# Mutating a nanobody against a PIN family toxin component

The target, a putative toxin-antitoxin system toxin component of the PIN family from Ekhidna sp., possibly one domain of the protein: MRVFTDTNFLLSALITDGFSQRVFEEILEQHEPVYSMRVRDELIRKLKTKFQVPNDRIHILLYRIKTYGLVADAEKVKYKLRDANDEIILATAISEKAEVIVTGDKDLLSMNDSISEIEILTPRQFWEKYHEP

The starting binder, a 120-residue nanobody (VHH): QVQLQESGGGLVQPGGSLRLSCAASGLTFNIVQMSWYRQAPGKERELVATTIIIGNLVQYADSVKGRFTISRDNAKNTVSLQMNSLKPEDTAVYYCNLAAFDDGDLEEYWGQGTQVTVSS

A model of the two together, with the target as the first chain:
Amino acid sequence: MRVFTDTNFLLSALITDGFSQRVFEEILEQHEPVYSMRVRDELIRKLKTKFQVPNDRIHILLYRIKTYGLVADAEKVKYKLRDANDEIILATAISEKAEVIVTGDKDLLSMNDSISEIEILTPRQFWEKYHEP
Amino acid sequence: QVQLQESGGGLVQPGGSLRLSCAASGLTFNIVQMSWYRQAPGKERELVATTIIIGNLVQYADSVKGRFTISRDNAKNTVSLQMNSLKPEDTAVYYCNLAAFDDGDLEEYWGQGTQVTVSS
Repeated sequence: MRVFTDTNFLLSALITDGFSQRVFEEILEQHEPVYSMRVRDELIRKLKTKFQVPNDRIHILLYRIKTYGLVADAEKVKYKLRDANDEIILATAISEKAEVIVTGDKDLLSMNDSISEIEILTPRQFWEKYHEP
Repeated sequence: QVQLQESGGGLVQPGGSLRLSCAASGLTFNIVQMSWYRQAPGKERELVATTIIIGNLVQYADSVKGRFTISRDNAKNTVSLQMNSLKPEDTAVYYCNLAAFDDGDLEEYWGQGTQVTVSS
């Protein structure tokens, strides 16, 4: 599947050694992962400013996602959300024909029952639905 | 509910030392980062020290390097800040900050703050 992942999922997968890391490895091995320029830029910014990760360590972390499809952000949004950033993320995932967004963002998740173009799932929901033993 | 409680602040002379402590309670999520911030009157809150679980990374603001030491006790969900060679410019309210992930969602928590005053 073509799977779009957001910033906080990527952060949780890259800088913890828990369940999100296992979901991330499944996506890399069994699916077609994608993220946008906006997500990449926010990921780097949070690693530098929120988490104070040294630049050499940031490069090592970004190497783990070197096979990700990097896509341009959508210029127009279709759905209204609380956060304009989430509107662009959703529009980008839809326009790039992602089949699922994996996210912990509750505003994005709240749209899952309201739209038909894409599934919006937590890391646990994605695992439970699509992980094959 | 997650709650952070700072302790150890007070009044100290220049050149003195204090040890701040922060205890987290009510947490059921994966802690990724524990940090100390400070805010002097009329100034923006600034990062003082942070510790991140991955790679056991520790970072300090340039103004405190060599004088302050952050440490954590994961078993007790406690972070401490040892502050040595204190200067009047270290006077601020010090805040504990904790970041954790819950199923791909980033949660941040703040303590109420503890006053540190360095005065001759």

Residues are numbered sequentially along each chain, not by an antibody scheme. All structures and changes in binding are computed, and none has been checked by experiment.

The site is made of helices and neighboring loops. In the starting model, the nanobody's CDR1 and CDR2 lie over target Ile15, Thr16, Phe51 and Gln52. From CDR3, Phe101 rests against target Leu11, Ser12, Ile15, Thr16 and Phe51, while acidic side chains reach target Lys50, Lys106 and the stretch from Thr122 to Arg124.

Each design is compared with the baseline, the best design so far. All mutations are in the nanobody, and the target's residues are always identified as such.

## 1. p.Asp103Glu

With p.Asp103Glu in CDR3, computed binding goes down sharply. Asp103 hydrogen-bonds to target Thr122 and the backbone of target Arg124, and lies against target Pro123. The glutamate version cannot be placed reliably on the target, so its contacts are unknown. Because the charge is preserved, the extra methylene is the likely problem: it may carry the carboxylate past its partners. The starting design remains the baseline.

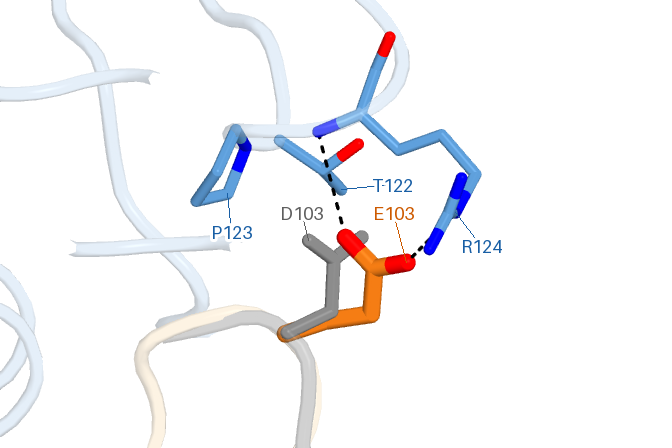
The p.Asp103Glu mutation beside target Thr122, Pro123 and Arg124, with the old side chain in gray, the new one in orange and target residues in blue. These views use one predicted model apiece and draw its polar contacts as dashes; the text follows the consensus of the predictions, so the two can differ.

## 2. p.Ile54Arg

Predicted binding is improved by p.Ile54Arg in CDR2. Isoleucine offers only a nonpolar contact with target Ile15. Arginine keeps that contact, extends along target Thr16 and Asp17, forms a salt bridge with the latter, and hydrogen-bonds to the backbone of target Leu14 and Thr16. Nanobody Phe101 also picks up target Asn8.

A long side chain with a positive tip appears to suit this acidic, polar spot, despite the like charge of target Arg64 nearby. This design becomes the baseline.

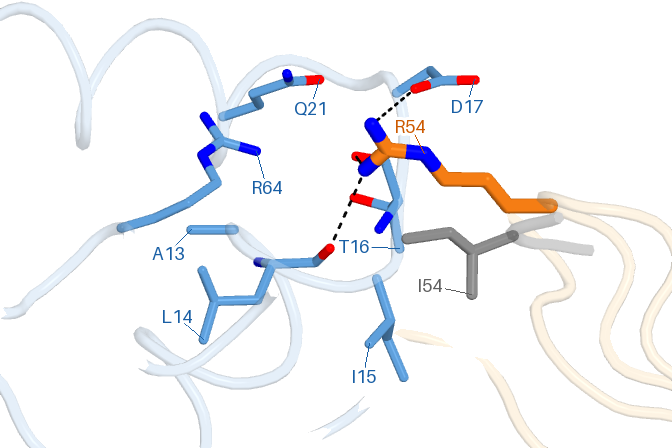
The p.Ile54Arg mutation with target Ala13 through Asp17, Gln21 and Arg64.

## 3. p.Asn97Tyr, p.Asp103Ser, p.Asp105Tyr

Combining p.Asn97Tyr, p.Asp103Ser and p.Asp105Tyr in CDR3 greatly reduces predicted binding. In the baseline, Asn97 hydrogen-bonds to target Lys50, Asp103 holds target Thr122 and Arg124, and Asp105 forms a salt bridge with target Lys106. The mutant gives no trustworthy model of the complex. Removing negative charge opposite basic residues and adding bulky rings could both hurt, but their effects cannot be separated. The baseline stands.

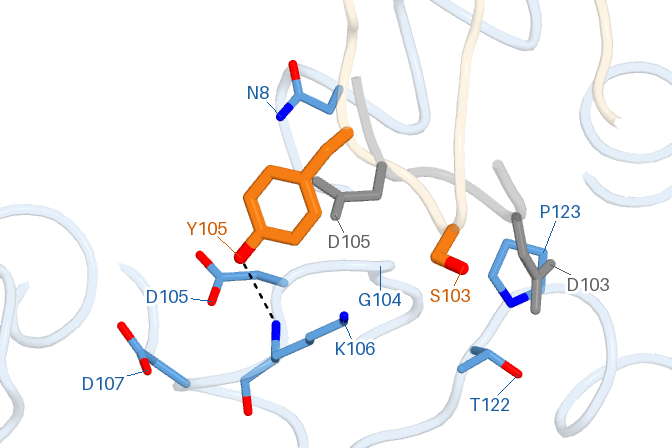
The p.Asp105Tyr and p.Asp103Ser mutations with target Asn8, Gly104 through Asp107, Thr122 and Pro123.

## 4. p.Asn30Asp, p.Val32Ala, p.Ile52Leu

Computed binding goes up with p.Asn30Asp and p.Val32Ala in CDR1 plus p.Ile52Leu in CDR2. Asn30 has no consistent partner, whereas Asp30 meets target Thr16 and Gly18. Position 32 shifts from target Thr16 to Ile15 as it shrinks, and Leu52 keeps the contact with target Phe51.

Elsewhere, Gln33 gains a hydrogen bond to target Gln52 as Gln59 moves off that residue, and Arg54 adds bonds to target Gln21 and the backbone of target Ala13. The loops may be settling more closely, though no single mutation can take the credit. All three enter the baseline.

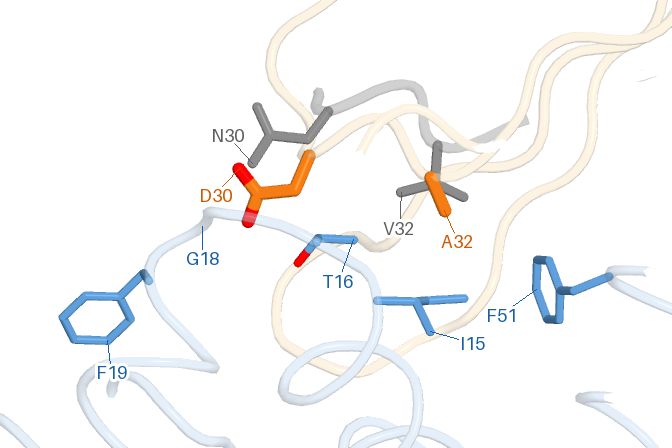
The p.Val32Ala and p.Asn30Asp mutations with target Ile15, Thr16, Gly18, Phe19 and Phe51.

## 5. p.Asp103Thr

The mutation p.Asp103Thr brings a large drop in computed binding. Threonine loses the aspartate's hydrogen bonds and only grazes target Thr103, Gly104 and Pro123. Phe101 also leaves target Phe51. New contacts, from Leu57 to target Val53 and from Asp105 to target Asn8, do not make up the difference. A neutral hydroxyl seems a poor substitute for the carboxylate, and the baseline is retained.

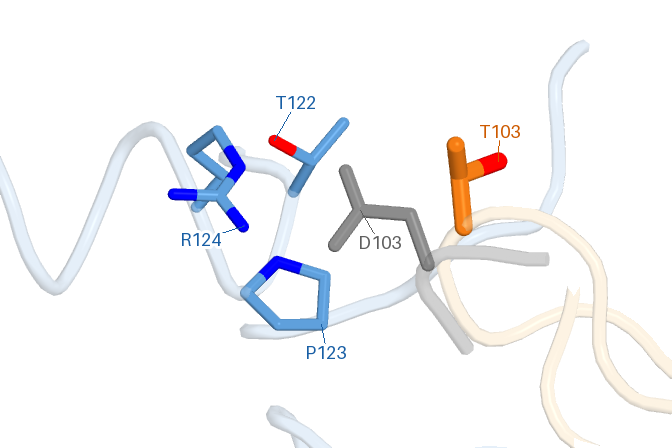
The p.Asp103Thr mutation with target Thr122, Pro123 and Arg124.

## 6. p.Leu52Tyr, p.Asp103Leu, p.Leu106Pro

Predicted binding is strongly reduced by p.Leu52Tyr, p.Asp103Leu and p.Leu106Pro together. Tyr52 trades leucine's contact with target Phe51 for hydrogen bonds to the backbone of target Phe51 and Gln52, and touches target Val53. Pro106 sits more firmly against target Phe51 than leucine does. Leu103 lies by target Gly104 and Pro123 but has no polar tip to bond with.

Gln33 and Thr50 also lose their hold on target Gln52. The missing Asp103 bonds are a plausible cause, which leaves the tyrosine and proline unjudged. Nothing is carried forward.

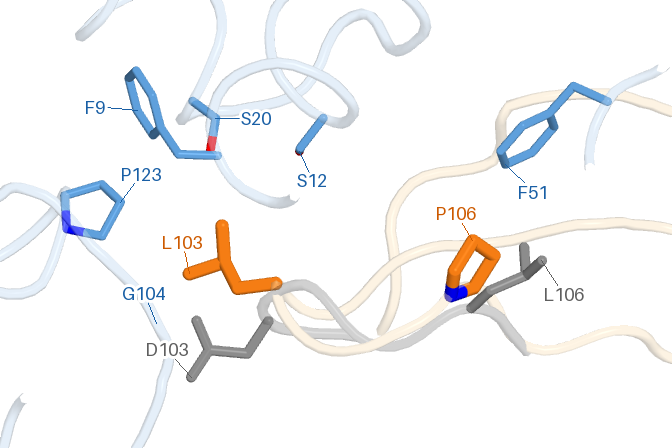
The p.Asp103Leu and p.Leu106Pro mutations, with the old binder laid onto the new pose, beside target Phe9, Ser12, Ser20, Phe51, Gly104 and Pro123.

## 7. p.Asp103Phe

With p.Asp103Phe alone, computed binding goes down steeply. The ring leans against target Arg124, but the hydrogen bonds to its backbone and to target Thr122 disappear, as does the bond from Gln33 to target Gln52. Aromatic rings often pair well with arginine, yet here that contact apparently cannot replace a well-placed carboxylate. The baseline keeps Asp103.

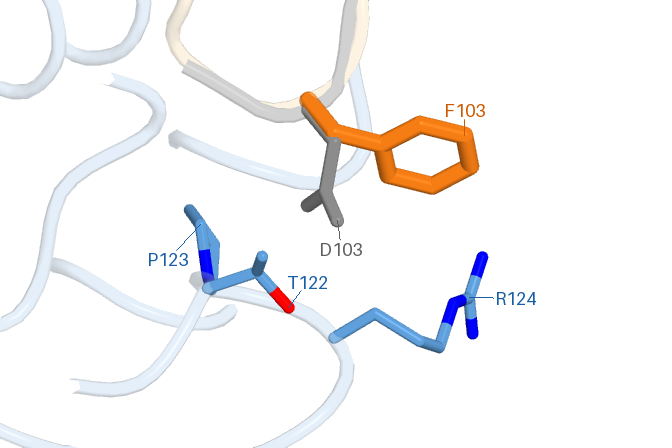
The p.Asp103Phe mutation with target Thr122, Pro123 and Arg124.

## 8. p.Gln59Phe, p.Phe101Asp, p.Gly104Gln

A design carrying p.Gln59Phe in CDR2 with p.Phe101Asp and p.Gly104Gln in CDR3 has much lower predicted binding. Phe59 firms up a faint contact with target Gln52, and Gln104 reaches target Thr122. Asp101 hydrogen-bonds to target Ser12 and Ser20 but gives up the ring's broad coverage, including target Leu11, Ile15 and Phe51.

Asp103 gains a salt bridge with target Arg124, while Asp30, Gln33 and Arg54 each lose some contact. Putting a charge into a largely nonpolar patch probably costs more than the new bonds return, although the other mutations may contribute. The design is set aside.

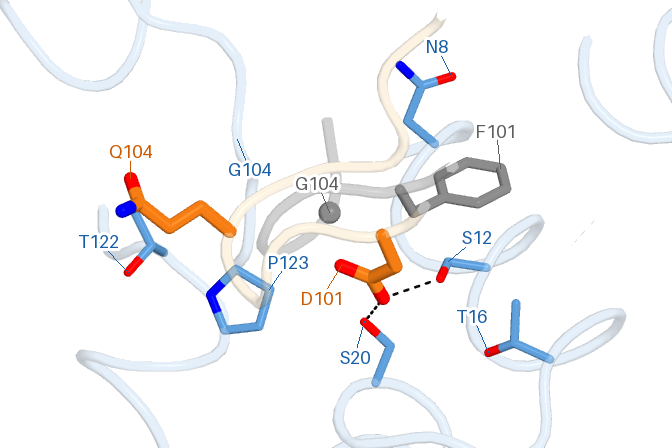
The p.Phe101Asp and p.Gly104Gln mutations with target Asn8, Ser12, Thr16, Ser20, Gly104, Thr122 and Pro123.

## 9. p.Gln59Ser, p.Phe101Ala

For p.Gln59Ser with p.Phe101Ala, predicted binding is reduced. Position 59 is marginal both before and after, whereas Ala101 retains only target Ser12 from the surface that phenylalanine covers. Asn97 and Glu108 gain contact with target Lys50, and Leu106 with target Leu11, but Gln33 loses its bond to target Gln52. The missing ring is the likelier cause, consistent with design 8, though neither design isolates it. The baseline holds.

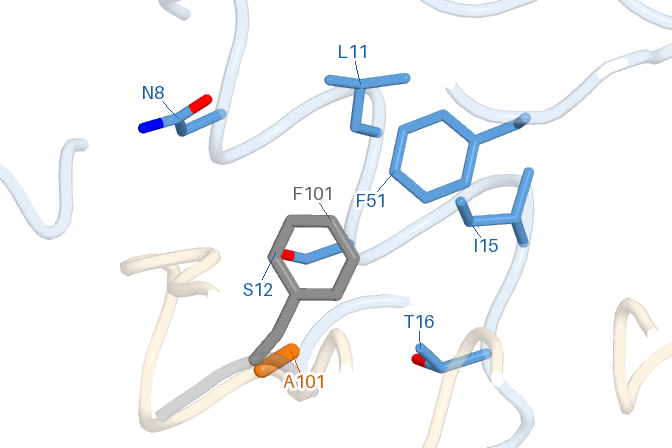
The p.Phe101Ala mutation with target Asn8, Leu11, Ser12, Ile15, Thr16 and Phe51.

## 10. p.Arg54Lys

Predicted binding is essentially unchanged by p.Arg54Lys. Lysine still runs along target Ile15, Thr16 and Asp17 and keeps the salt bridge, but lacks arginine's hydrogen bonds to the target backbone and target Gln21. Leu57 and Gln59 gain contacts with target Val53 and Gln52, respectively. Length and positive charge may therefore matter more than those particular hydrogen bonds. Arg54 stays in the baseline.

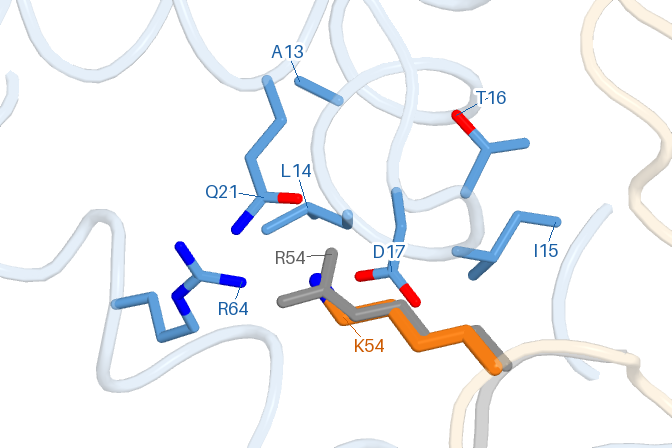
The p.Arg54Lys mutation with target Ala13 through Asp17, Gln21 and Arg64.

## 11. p.Leu57Phe, p.Asp103Ser

Pairing p.Leu57Phe in CDR2 with p.Asp103Ser sends computed binding far down. Phe57 rests against target Gln52 and Pro54, in a region that leucine only brushes. Ser103, like threonine earlier, loses the bonds to target Thr122 and Arg124, and Gln33 again lets go of target Gln52. The single mutations at 103 suggest that serine is responsible, and any benefit of Phe57 would be hidden. Neither is kept.

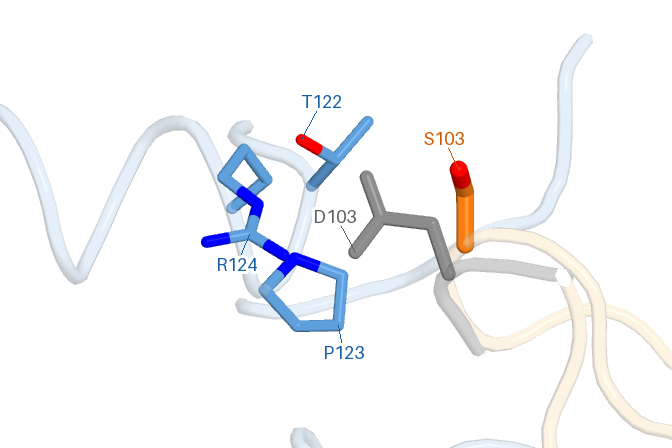
The p.Asp103Ser mutation with target Thr122, Pro123 and Arg124.

## 12. p.Ile31Arg, p.Leu52Ile, p.Leu106Thr

Computed binding goes down with p.Ile31Arg, p.Leu52Ile and p.Leu106Thr. Position 31 in CDR1 stays at the fringe near target Thr16, Ile52 still meets target Phe51, and Thr106 drops a faint contact with that ring. Arg54 loses its bond to the backbone of target Ala13, while Gln33 and Leu57 gain contacts. These small shifts do not clearly explain the decline. The baseline is unaltered.

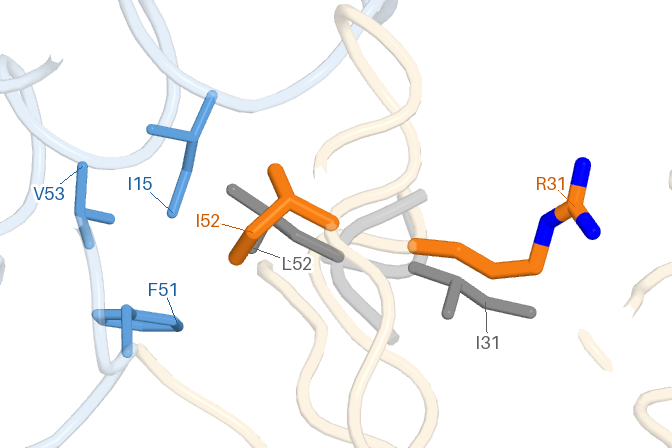
The p.Leu52Ile and p.Ile31Arg mutations with target Ile15, Phe51 and Val53.

## 13. p.Phe29Tyr, p.Gly55Tyr

With p.Phe29Tyr in CDR1 and p.Gly55Tyr in CDR2, predicted binding is improved. Neither residue at 29 makes a lasting contact with the target. Gly55 only skims target Arg57, but Tyr55 lies against target Ile15, Arg57 and Leu61 and hydrogen-bonds to the backbone of target Leu14.

Tyrosine can cover nonpolar surface while its hydroxyl finds a polar partner. The contacts thus point to position 55, although it is not tested alone. Both mutations join the baseline.

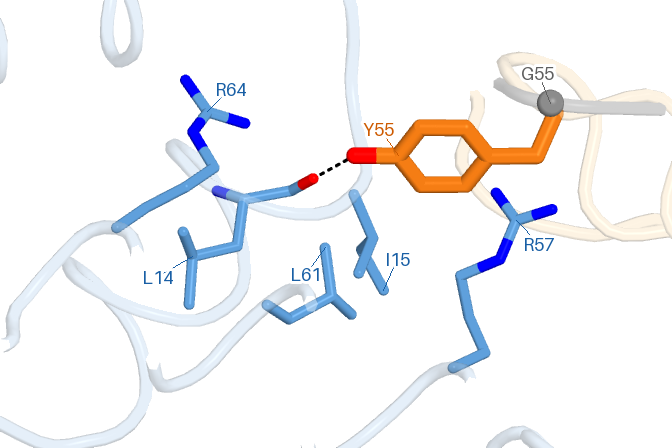
The p.Gly55Tyr mutation with target Leu14, Ile15, Arg57, Leu61 and Arg64.

## 14. p.Glu108Asp

The CDR3 mutation p.Glu108Asp leaves computed binding about level. The shorter acid keeps the salt bridge with target Lys50. Gln33 loses a hydrogen bond to that lysine, and Leu106 gains contact with target Phe51. A flexible lysine can presumably accommodate either length, unlike the partners of Asp103. The baseline retains Glu108.

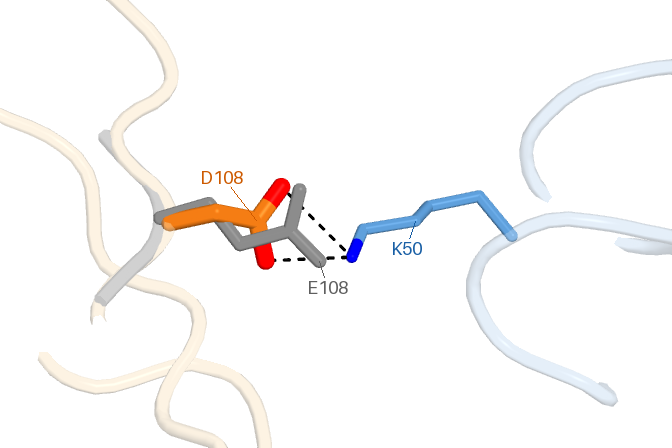
The p.Glu108Asp mutation with target Lys50.

## 15. p.Ile31His, p.Arg54Val, p.Tyr55Val

Predicted binding is heavily reduced by p.Ile31His, p.Arg54Val and p.Tyr55Val. His31 stays peripheral. Val54 still touches target Ile15, Thr16 and Asp17 but loses arginine's charge and hydrogen bonds. Val55 bonds through its backbone to target Arg57, while giving up target Leu14, Ile15 and Leu61. Phe101 also leaves target Asn8. Short, nonpolar side chains seem unable to do the work of this CDR2 pair, though the loss cannot be apportioned. The baseline stays.

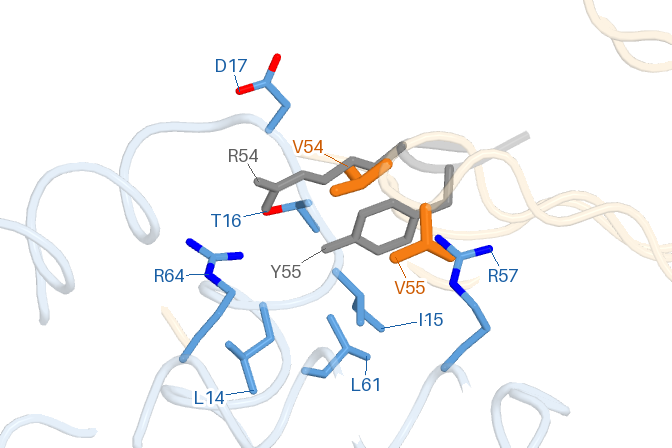
The p.Arg54Val and p.Tyr55Val mutations with target Leu14 through Asp17, Arg57, Leu61 and Arg64.

## The best design and what the target favors

Design 13 is the best overall, with a confidently modelled interface and predicted binding far above that of the start. It carries p.Phe29Tyr, p.Asn30Asp, p.Val32Ala, p.Ile52Leu, p.Ile54Arg and p.Gly55Tyr.

Its sequence: QVQLQESGGGLVQPGGSLRLSCAASGLTYDIAQMSWYRQAPGKERELVATTLIRYNLVQYADSVKGRFTISRDNAKNTVSLQMNSLKPEDTAVYYCNLAAFDDGDLEEYWGQGTQVTVSS

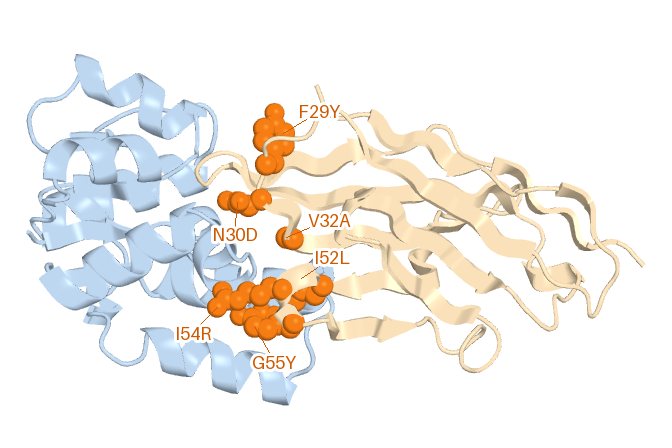
The whole final complex, with the target in pale blue, the nanobody in pale orange and the side chains that differ from the start as orange spheres.

In CDR3, the predictions favor aspartate at 103, bonded to target Thr122 and the backbone of target Arg124, and a large nonpolar ring at 101 over target Leu11, Ile15 and Phe51. Either acid serves at 108, opposite target Lys50. Asp105 pairs with target Lys106, although its contribution is not isolated.

In CDR2, they favor arginine or lysine at 54, near target Asp17, and probably tyrosine at 55, against target Ile15, Arg57 and Leu61. Asp30, Ala32 and Leu52 are supported as a group around target Ile15, Thr16 and Phe51.

The predictions argue most strongly against replacing Asp103, even with glutamate. They also disfavor designs with a small or acidic residue at 101, or with short nonpolar residues at 54 and 55.